Binding a Lysine-Rich Site on Bacterial Methionine–tRNA Ligase

This site on bacterial methionine–tRNA ligase posed a mixed chemical problem. Nonpolar side chains needed shielding from water, yet they lay among lysines, an arginine and exposed backbone groups that needed polar partners. Every structure and binding outcome described here was computed, and none was measured.

Target sequence: MTHNSEPLAATPQPQPDTTETPLITFDDFQNIQLKVAQIIHAEKIPDTDKLLKLTIQLGNEQRTLVAGIALSYLPENLINRYIIIVANLKPAKLRGVTSQGMLLAAKDENGLSLLTIDRPVTSGSSIG

Starting binder, 78 residues: MKKIAELDIEFKNLDEFDEILLALAEANNLDVEDLFIAVYGYGPYAETTIDGLTYYKKPEIMDDKGKGRLIIEVYEEQ

The predicted pose of the binder on its target:
Amino acid sequence: MTHNSEPLAATPQPQPDTTETPLITFDDFQNIQLKVAQIIHAEKIPDTDKLLKLTIQLGNEQRTLVAGIALSYLPENLINRYIIIVANLKPAKLRGVTSQGMLLAAKDENGLSLLTIDRPVTSGSSIG
Amino acid sequence: MKKIAELDIEFKNLDEFDEILLALAEANNLDVEDLFIAVYGYGPYAETTIDGLTYYKKPEIMDDKGKGRLIIEVYEEQ
């Protein structure tokens, strides 16, 4: 009998080799607030190699995000780009910078690619 | 896979979290930037394996004052 979905809790060992993400419900997905945002400022975080501090416009408000994309993107090439964020994460802090959300990207063997909008929509637009 | 570290981070606020995370990463010879990226998803996606290390975050507990606890297990891949 093979369950392809069973998590670590059903495994007698602490090893994670059976930790596939279980299925979620639509209600679970609805708990995630995805929004369109626009990068208005970007800079390397001091004393880091991989982290950028991004200032984003999200509708009528601005936020700071920390994003681990510095090896793939130069700050000056990010200005005015539209990105997709998870807007309702609890805040986190590293190296004195508080992050108020998380951007989304895809990755394969060729590198990292930021998720963005295909056609123009305003910052703060809902995603669903 | 081989477990190489377990970080149990109990913090009163985000400033303390920042300090403890940096100290625990150093104590366990872990790259703090990779740890942050893998655990909080402030890398580009939910993937939790970076440079041959896999990070598992147990459900974070944090109250509305920023006090919380987070447990991270780190495994070495071949």
């Amino acid at each position: 009998m093979t369950h392809n979905s069973e998590p670590l809790a059903a495994t007698p060992q602490p090893q994670p080799d059976t930790t596939e993400t279980p299925l979620i419900t639509f209600d679970d997905f609805q708990n995630i607030q995805l929004k369109v945002a626009q990068i208005i400022h970007a800079e390397k975080i001091p004393d880091t190699d991989k982290l950028l501090k991004l200032t984003i416009q999200l509708g009528n408000e601005q936020r700071t995000l920390v994003a681990g994309i510095a090896l793939s993107y130069l700050p000056e090439n990010l200005i005015n780009r539209y990105i997709i964020i998870v807007a309702n994460l609890k805040p986190a802090k590293l190296r004195g910078v508080t992050s108020q959300g998380m951007l989304l990207a895809a990755k394969d063997e060729n590198g990292l690619s930021l998720l963005t909008i295909d056609r123009p929509v305003t910052s703060g637009s809902s995603i669903g | 896979m081989k477990k190489i570290a377990e970080l149990d981070i109990e913090f009163k606020n985000l400033d303390e979290f920042d300090e403890i995370l940096l100290a625990l990463a150093e104590a366990n010879n872990l790259d703090v930037e990779d740890l942050f990226i893998a655990v909080y998803g402030y890398g580009p996606y939910a993937e939790t394996t970076i440079d041959g290390l896999t990070y598992y975050k147990k459900p974070e507990i944090m109250d509305d004052k920023g006090k919380g606890r987070l447990i991270i297990e780190v495994y070495e891949e071949q």

In the starting model, the binder's first helix lay along target residues P91 to G96. Its second helix reached from the target's K50 loop to V66, A92 and L94. Each trial was compared with the parent sequence, the best design up to that point.

Trial 1 made Y42N in the loop after the second helix, where the tyrosine had packed against target A92, S99 and G101 and made a backbone hydrogen bond to G68. Predicted binding was essentially unchanged, and the parent sequence stayed. The asparagine also bonded to the G68 backbone, while binder Y40 gained hydrogen bonds to the backbone of target K90 and S99. These may have offset the lost ring packing.

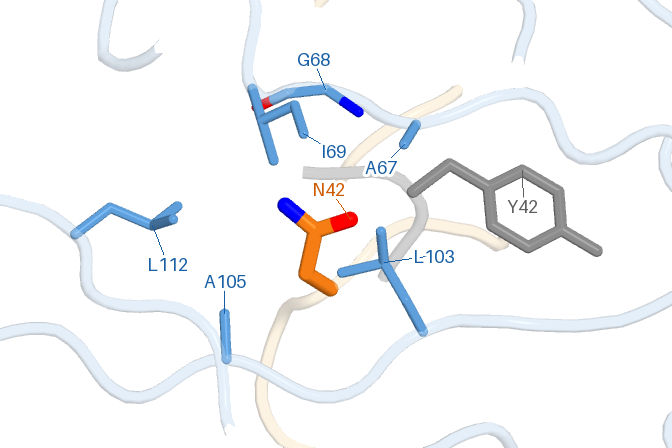
Y42N near target G68, A105 and L112, with the old binder laid onto the new pose, the old side chain gray, the new one orange and target residues blue. In every panel, a dashed line is a polar contact in that particular model; only those that persist from model to model count as bonds in the text.

Trial 2 combined M1D+E33Y+Y42L. Binder M1 had no steady contact, whereas E33 packed against target T48, K50 and L51 and hydrogen-bonded to the backbone of D49 and K50. Predicted binding was greatly reduced, and the edits were dropped. No reliable pose emerged. Losing a carboxylate suited to backbone NH groups was a plausible cause, though it was not isolated.

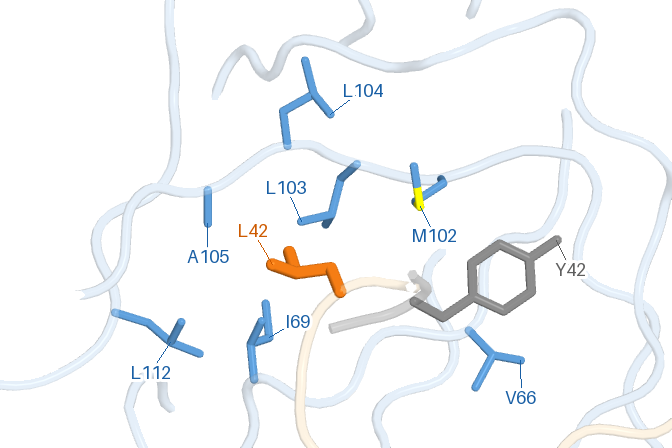
Y42L with target V66, I69, M102 and L112.

Trial 3 tested F17Y+E33K+Y45K. Binder F17 had only grazed target K93, E33 held the K50 loop, and Y45 rested on target K107. The combination was expected to reduce affinity sharply and was set aside. Again the binder could not be placed with confidence. Lysine cannot accept hydrogen bonds as glutamate does, and it may have been repelled by target K50, although the other edits could have contributed.

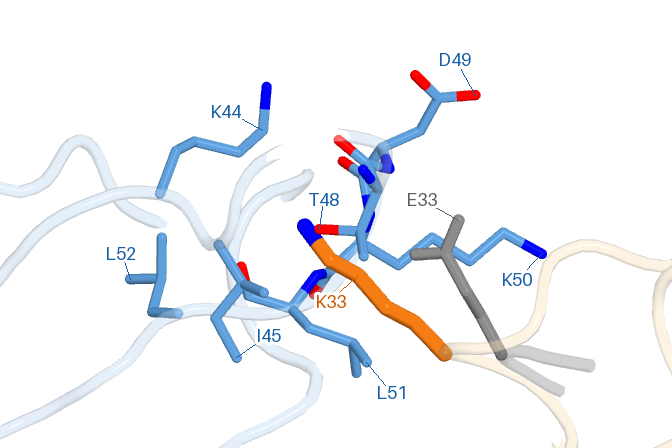
E33K beside target T48, D49, K50 and L51, with the variant laid onto the earlier design's pose.

Trial 4 made G41A at the end of the second helix, where glycine lightly touched target M102. Predicted binding was reduced, so glycine stayed. Alanine touched M102 just as lightly, but binder E33 lost its packing on target K50, and binder F36 lost target A92. The added methyl group may have disturbed how the helix sat.

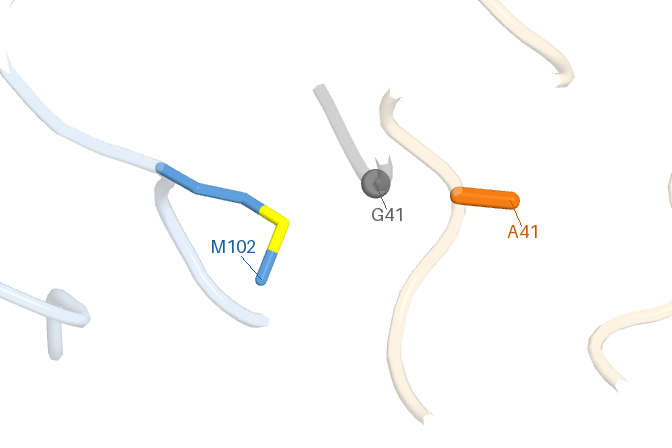
G41A next to target M102.

Trial 5 paired D18S+I37V. Binder D18 had packed on target K93 and L94 and hydrogen-bonded to the backbone of R95 and G96, while I37 lay against target K50, L51 and G68. Predicted binding hardly changed, and the parent sequence was kept. Serine bonded to the K93 backbone instead, and valine only brushed L51 and G68. The substitute hydrogen bond may have compensated in part.

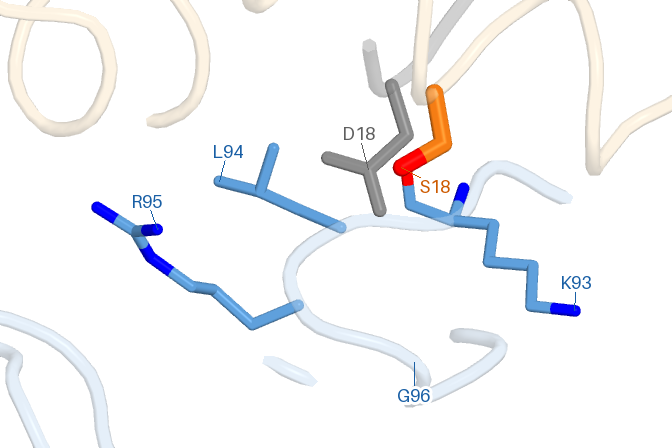
D18S with target K93, L94, R95 and G96.

Trial 6 made I20A at a first-helix position with no steady target contact. Predicted binding was improved, and this became the parent sequence. Alanine made no steady contact either, but neighboring binder L21 now packed on target L94. The benefit was presumably indirect, perhaps because alanine favors helices or let this one settle differently.

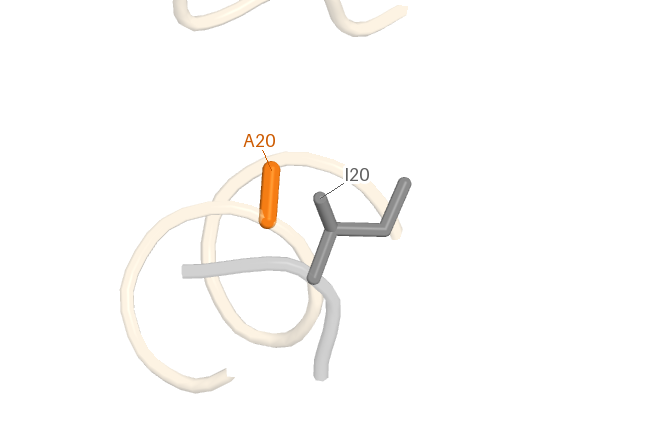
I20A, with no target residue close enough to be drawn.

Trial 7 introduced E33V+I37V, replacing the glutamate bonded to the backbone of the target's K50 loop and the isoleucine packed beside it. The pair was expected to reduce affinity and was discarded. V33 kept the packing on target T48, K50 and L51 but not the hydrogen bonds, and V37 retained only G68. Binder D31 lost its salt bridge to K50, and L21 left target L94. Since I37V had been tolerated in trial 5, albeit in another background, the missing carboxylate was the likelier cause.

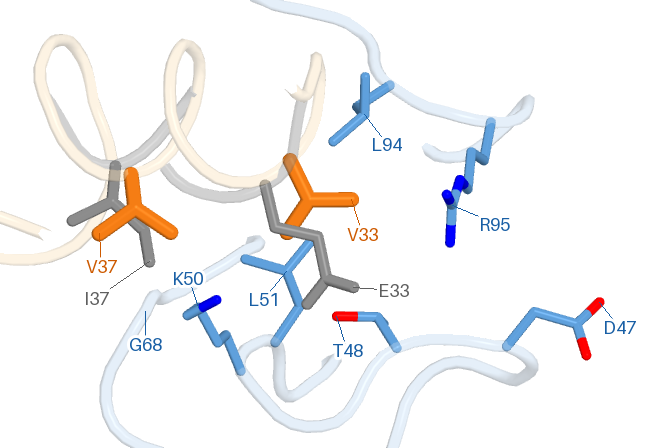
E33V+I37V with target T48, K50, L51 and G68.

Trial 8 brought together F17Y+Y40H+M62S. In the parent sequence, F17 packed on target A92 and K93, Y40 packed on L89 and A92, and M62 barely reached K90. Predicted binding was improved, and all three edits were carried forward. Y17 touched its partners more lightly, H40 kept A92, and S62 hydrogen-bonded to target K90. Binder L22 also gained packing on target L94. The new polar contacts could have helped, but no edit could be credited alone.

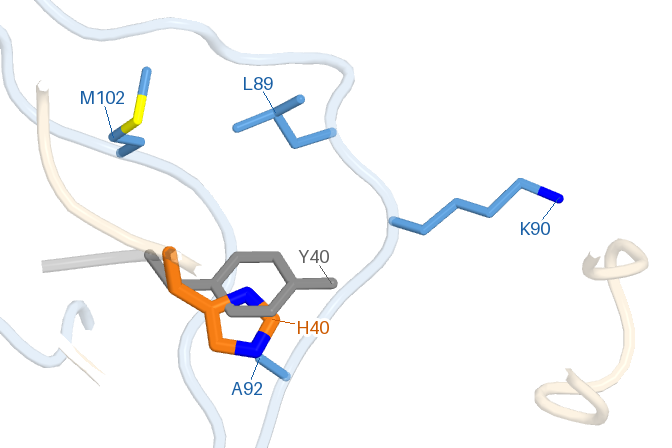
Y40H near target L89, K90, A92 and M102.

Trial 9 tried F36W+H40F+I61T. Binder F36 sat on target V66, A92 and L94, H40 touched A92, and I61 had no steady contact. A large reduction in predicted binding left the parent sequence in place. Tryptophan kept V66 and L94 but exchanged A92 for S99, and F40 still touched A92. Binder D18 and L22 both lost packing on target R95. The larger ring may have nudged the first helix away, or the threonine may have weakened the binder's own fold.

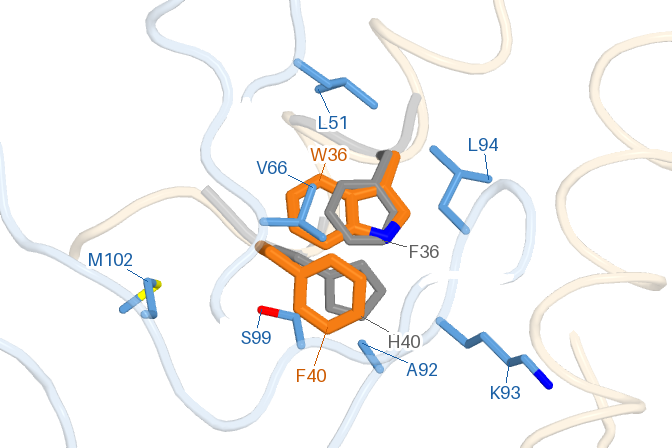
F36W+H40F with target V66, A92, L94 and S99.

Trial 10 combined V39I+Y42N. Binder V39 had no steady target contact, and Y42 by now packed against target A105, K107 and L112. These edits were expected to enhance affinity, and both entered the parent sequence. I39 stayed off the target and N42 only grazed M102, so the contacts did not explain the gain. Y42N alone had been neutral in trial 1, which hinted at a role for isoleucine within the binder, but the background had changed since then.

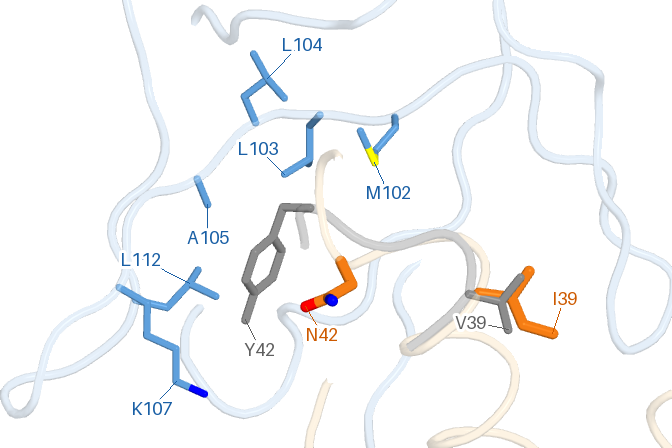
V39I+Y42N with target M102, A105, K107 and L112.

Trial 11 made D18W+F36L. Binder D18 had bonded to the backbone of target R95 and G96, and F36 covered the patch formed by target V66, A92 and L94. Predicted binding was severely reduced, and neither edit was kept. There was no dependable pose to inspect. Tryptophan may have been too bulky where aspartate and serine had fitted, or leucine may have covered the patch poorly.

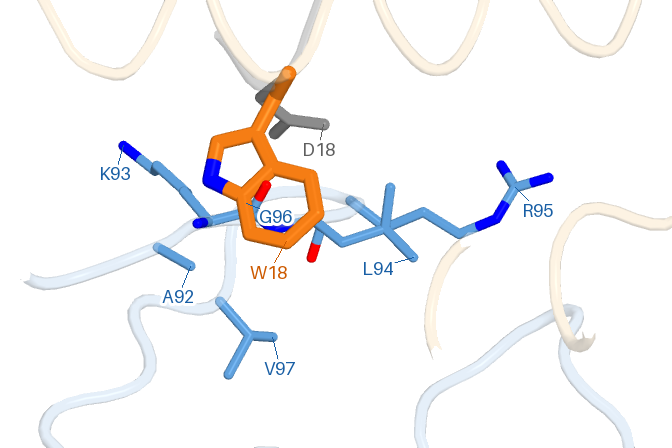
D18W beside target K93, L94, R95 and G96, with the variant laid onto the earlier design's pose.

Trial 12 made K12D in a binder loop that had no steady contact with the target. Predicted binding stayed about the same, as did the parent sequence. The aspartate found no partner either, suggesting that negative charge offered little at a distance from the target's lysines.

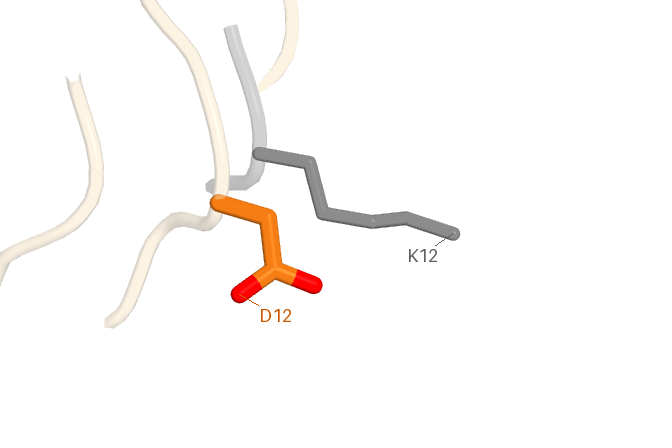
K12D, with no target residue within drawing range.

Trial 13 tested L14Q+D15E in the first helix. Binder L14 had packed on target P91, A92 and K93, and D15 formed a salt bridge with K93. The pair was expected to reduce affinity greatly and was rejected. Glutamine only skimmed P91 and A92, and glutamate lost the bridge despite its matching charge. Binder L21 and L22 also came away from target L94 and R95, respectively. The helix apparently loosened, through the loss of nonpolar packing, the longer acid or both.

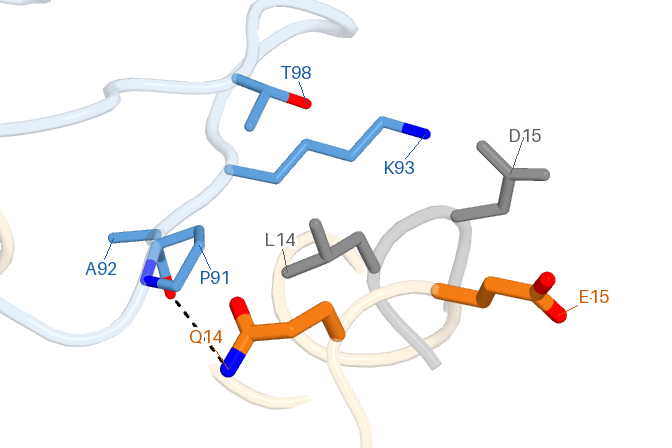
L14Q+D15E with target P91, A92, K93 and T98.

Trial 14 paired L14F+D63E, changing the same leucine and a binder aspartate that lightly touched target K90. Predicted binding fell steeply, so the parent sequence stood. Phenylalanine kept the leucine's partners and added target T98 and a backbone hydrogen bond to K93, while E63 made no steady contact. Farther along the helix, however, binder L21 and L22 lost their packing on the target's L94–R95 segment. The ring may have gained local contact at the expense of the rest of the helix.

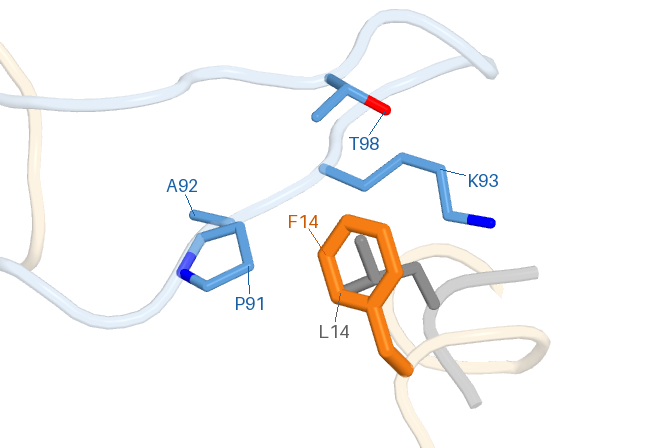
L14F against target P91, A92, K93 and T98.

Trial 15 introduced L14M+L21R, replacing the binder leucines that rested on target P91 to K93 and on L94. Predicted binding was much reduced, and both leucines were retained. The pose shifted, methionine barely met P91 and A92, and arginine bonded to the K93 backbone in place of packing on L94. Binder D18 traded its hydrogen bonds to target R95 and G96 for one to K93. Weaker nonpolar packing probably let the helix slide.

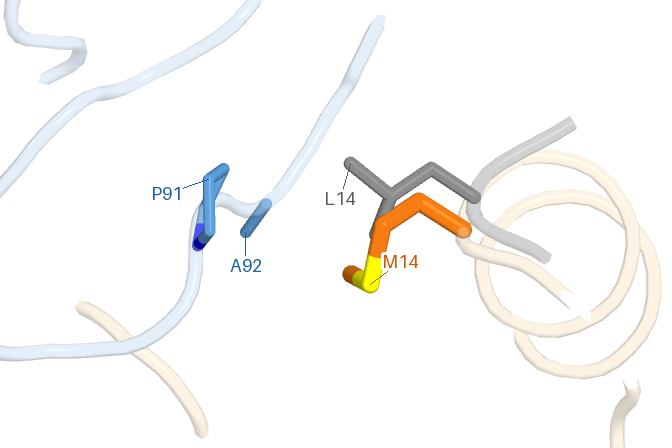
L14M near target P91 and A92, with the old binder laid onto the new pose.

Trial 16 combined G41A+Y56I+P59K. Binder G41 grazed target M102, and the other two positions had no steady contact. The edits were expected to reduce affinity and were not adopted. Contacts at all three positions stayed as they were, and binder Y17 gained packing on target K93, so the interface offered little explanation. G41A was a reasonable suspect, having reduced predicted binding by itself in trial 4.

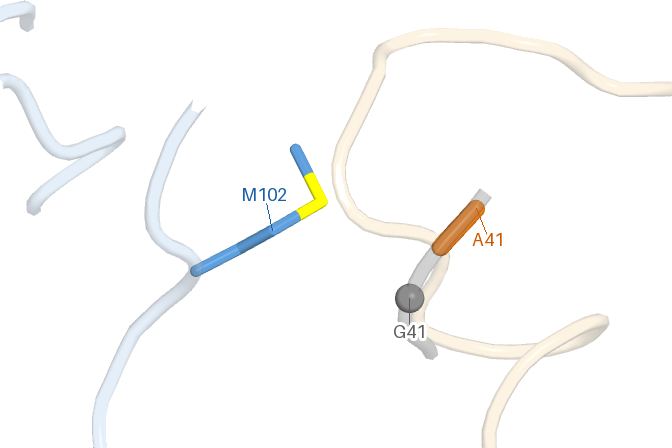
G41A alongside target M102.

The best design was the one from trial 10, carrying F17Y+I20A+V39I+Y40H+Y42N+M62S. Its predicted binding was greatly improved over the start, and its interface was modelled with confidence.

Final sequence: MKKIAELDIEFKNLDEYDEALLALAEANNLDVEDLFIAIHGNGPYAETTIDGLTYYKKPEISDDKGKGRLIIEVYEEQ

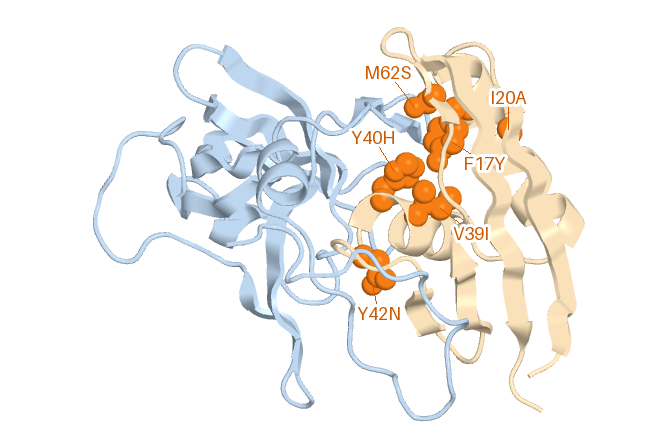
The whole final complex, with the target pale blue, the binder pale orange and side chains that differ from the start as orange spheres.

The predictions favored a binder with closely fitted nonpolar side chains and well-placed acids. Leucines at binder positions 14, 21 and 22 covered target P91 to R95, F36 covered V66, A92 and L94, and Y17 and H40 rested on A92. Binder E33 bonded to the backbone of the target's K50 loop, with I37 packed alongside and binder D31, D34 and D51 pairing with that lysine. Binder D15 bridged to target K93, and position 18 suited a small hydrogen-bonding residue, aspartate or serine. Away from the interface, the predictions favored alanine at position 20.

They disfavored alanine in place of binder G41, and every variant that replaced L14, E33 or F36, lengthened D15 or put tryptophan at position 18. Apart from G41A, those edits always came with others, so the cautions remained inferences. Overall, the predictions favored keeping both helices seated over adding bulk or contacts at any one position.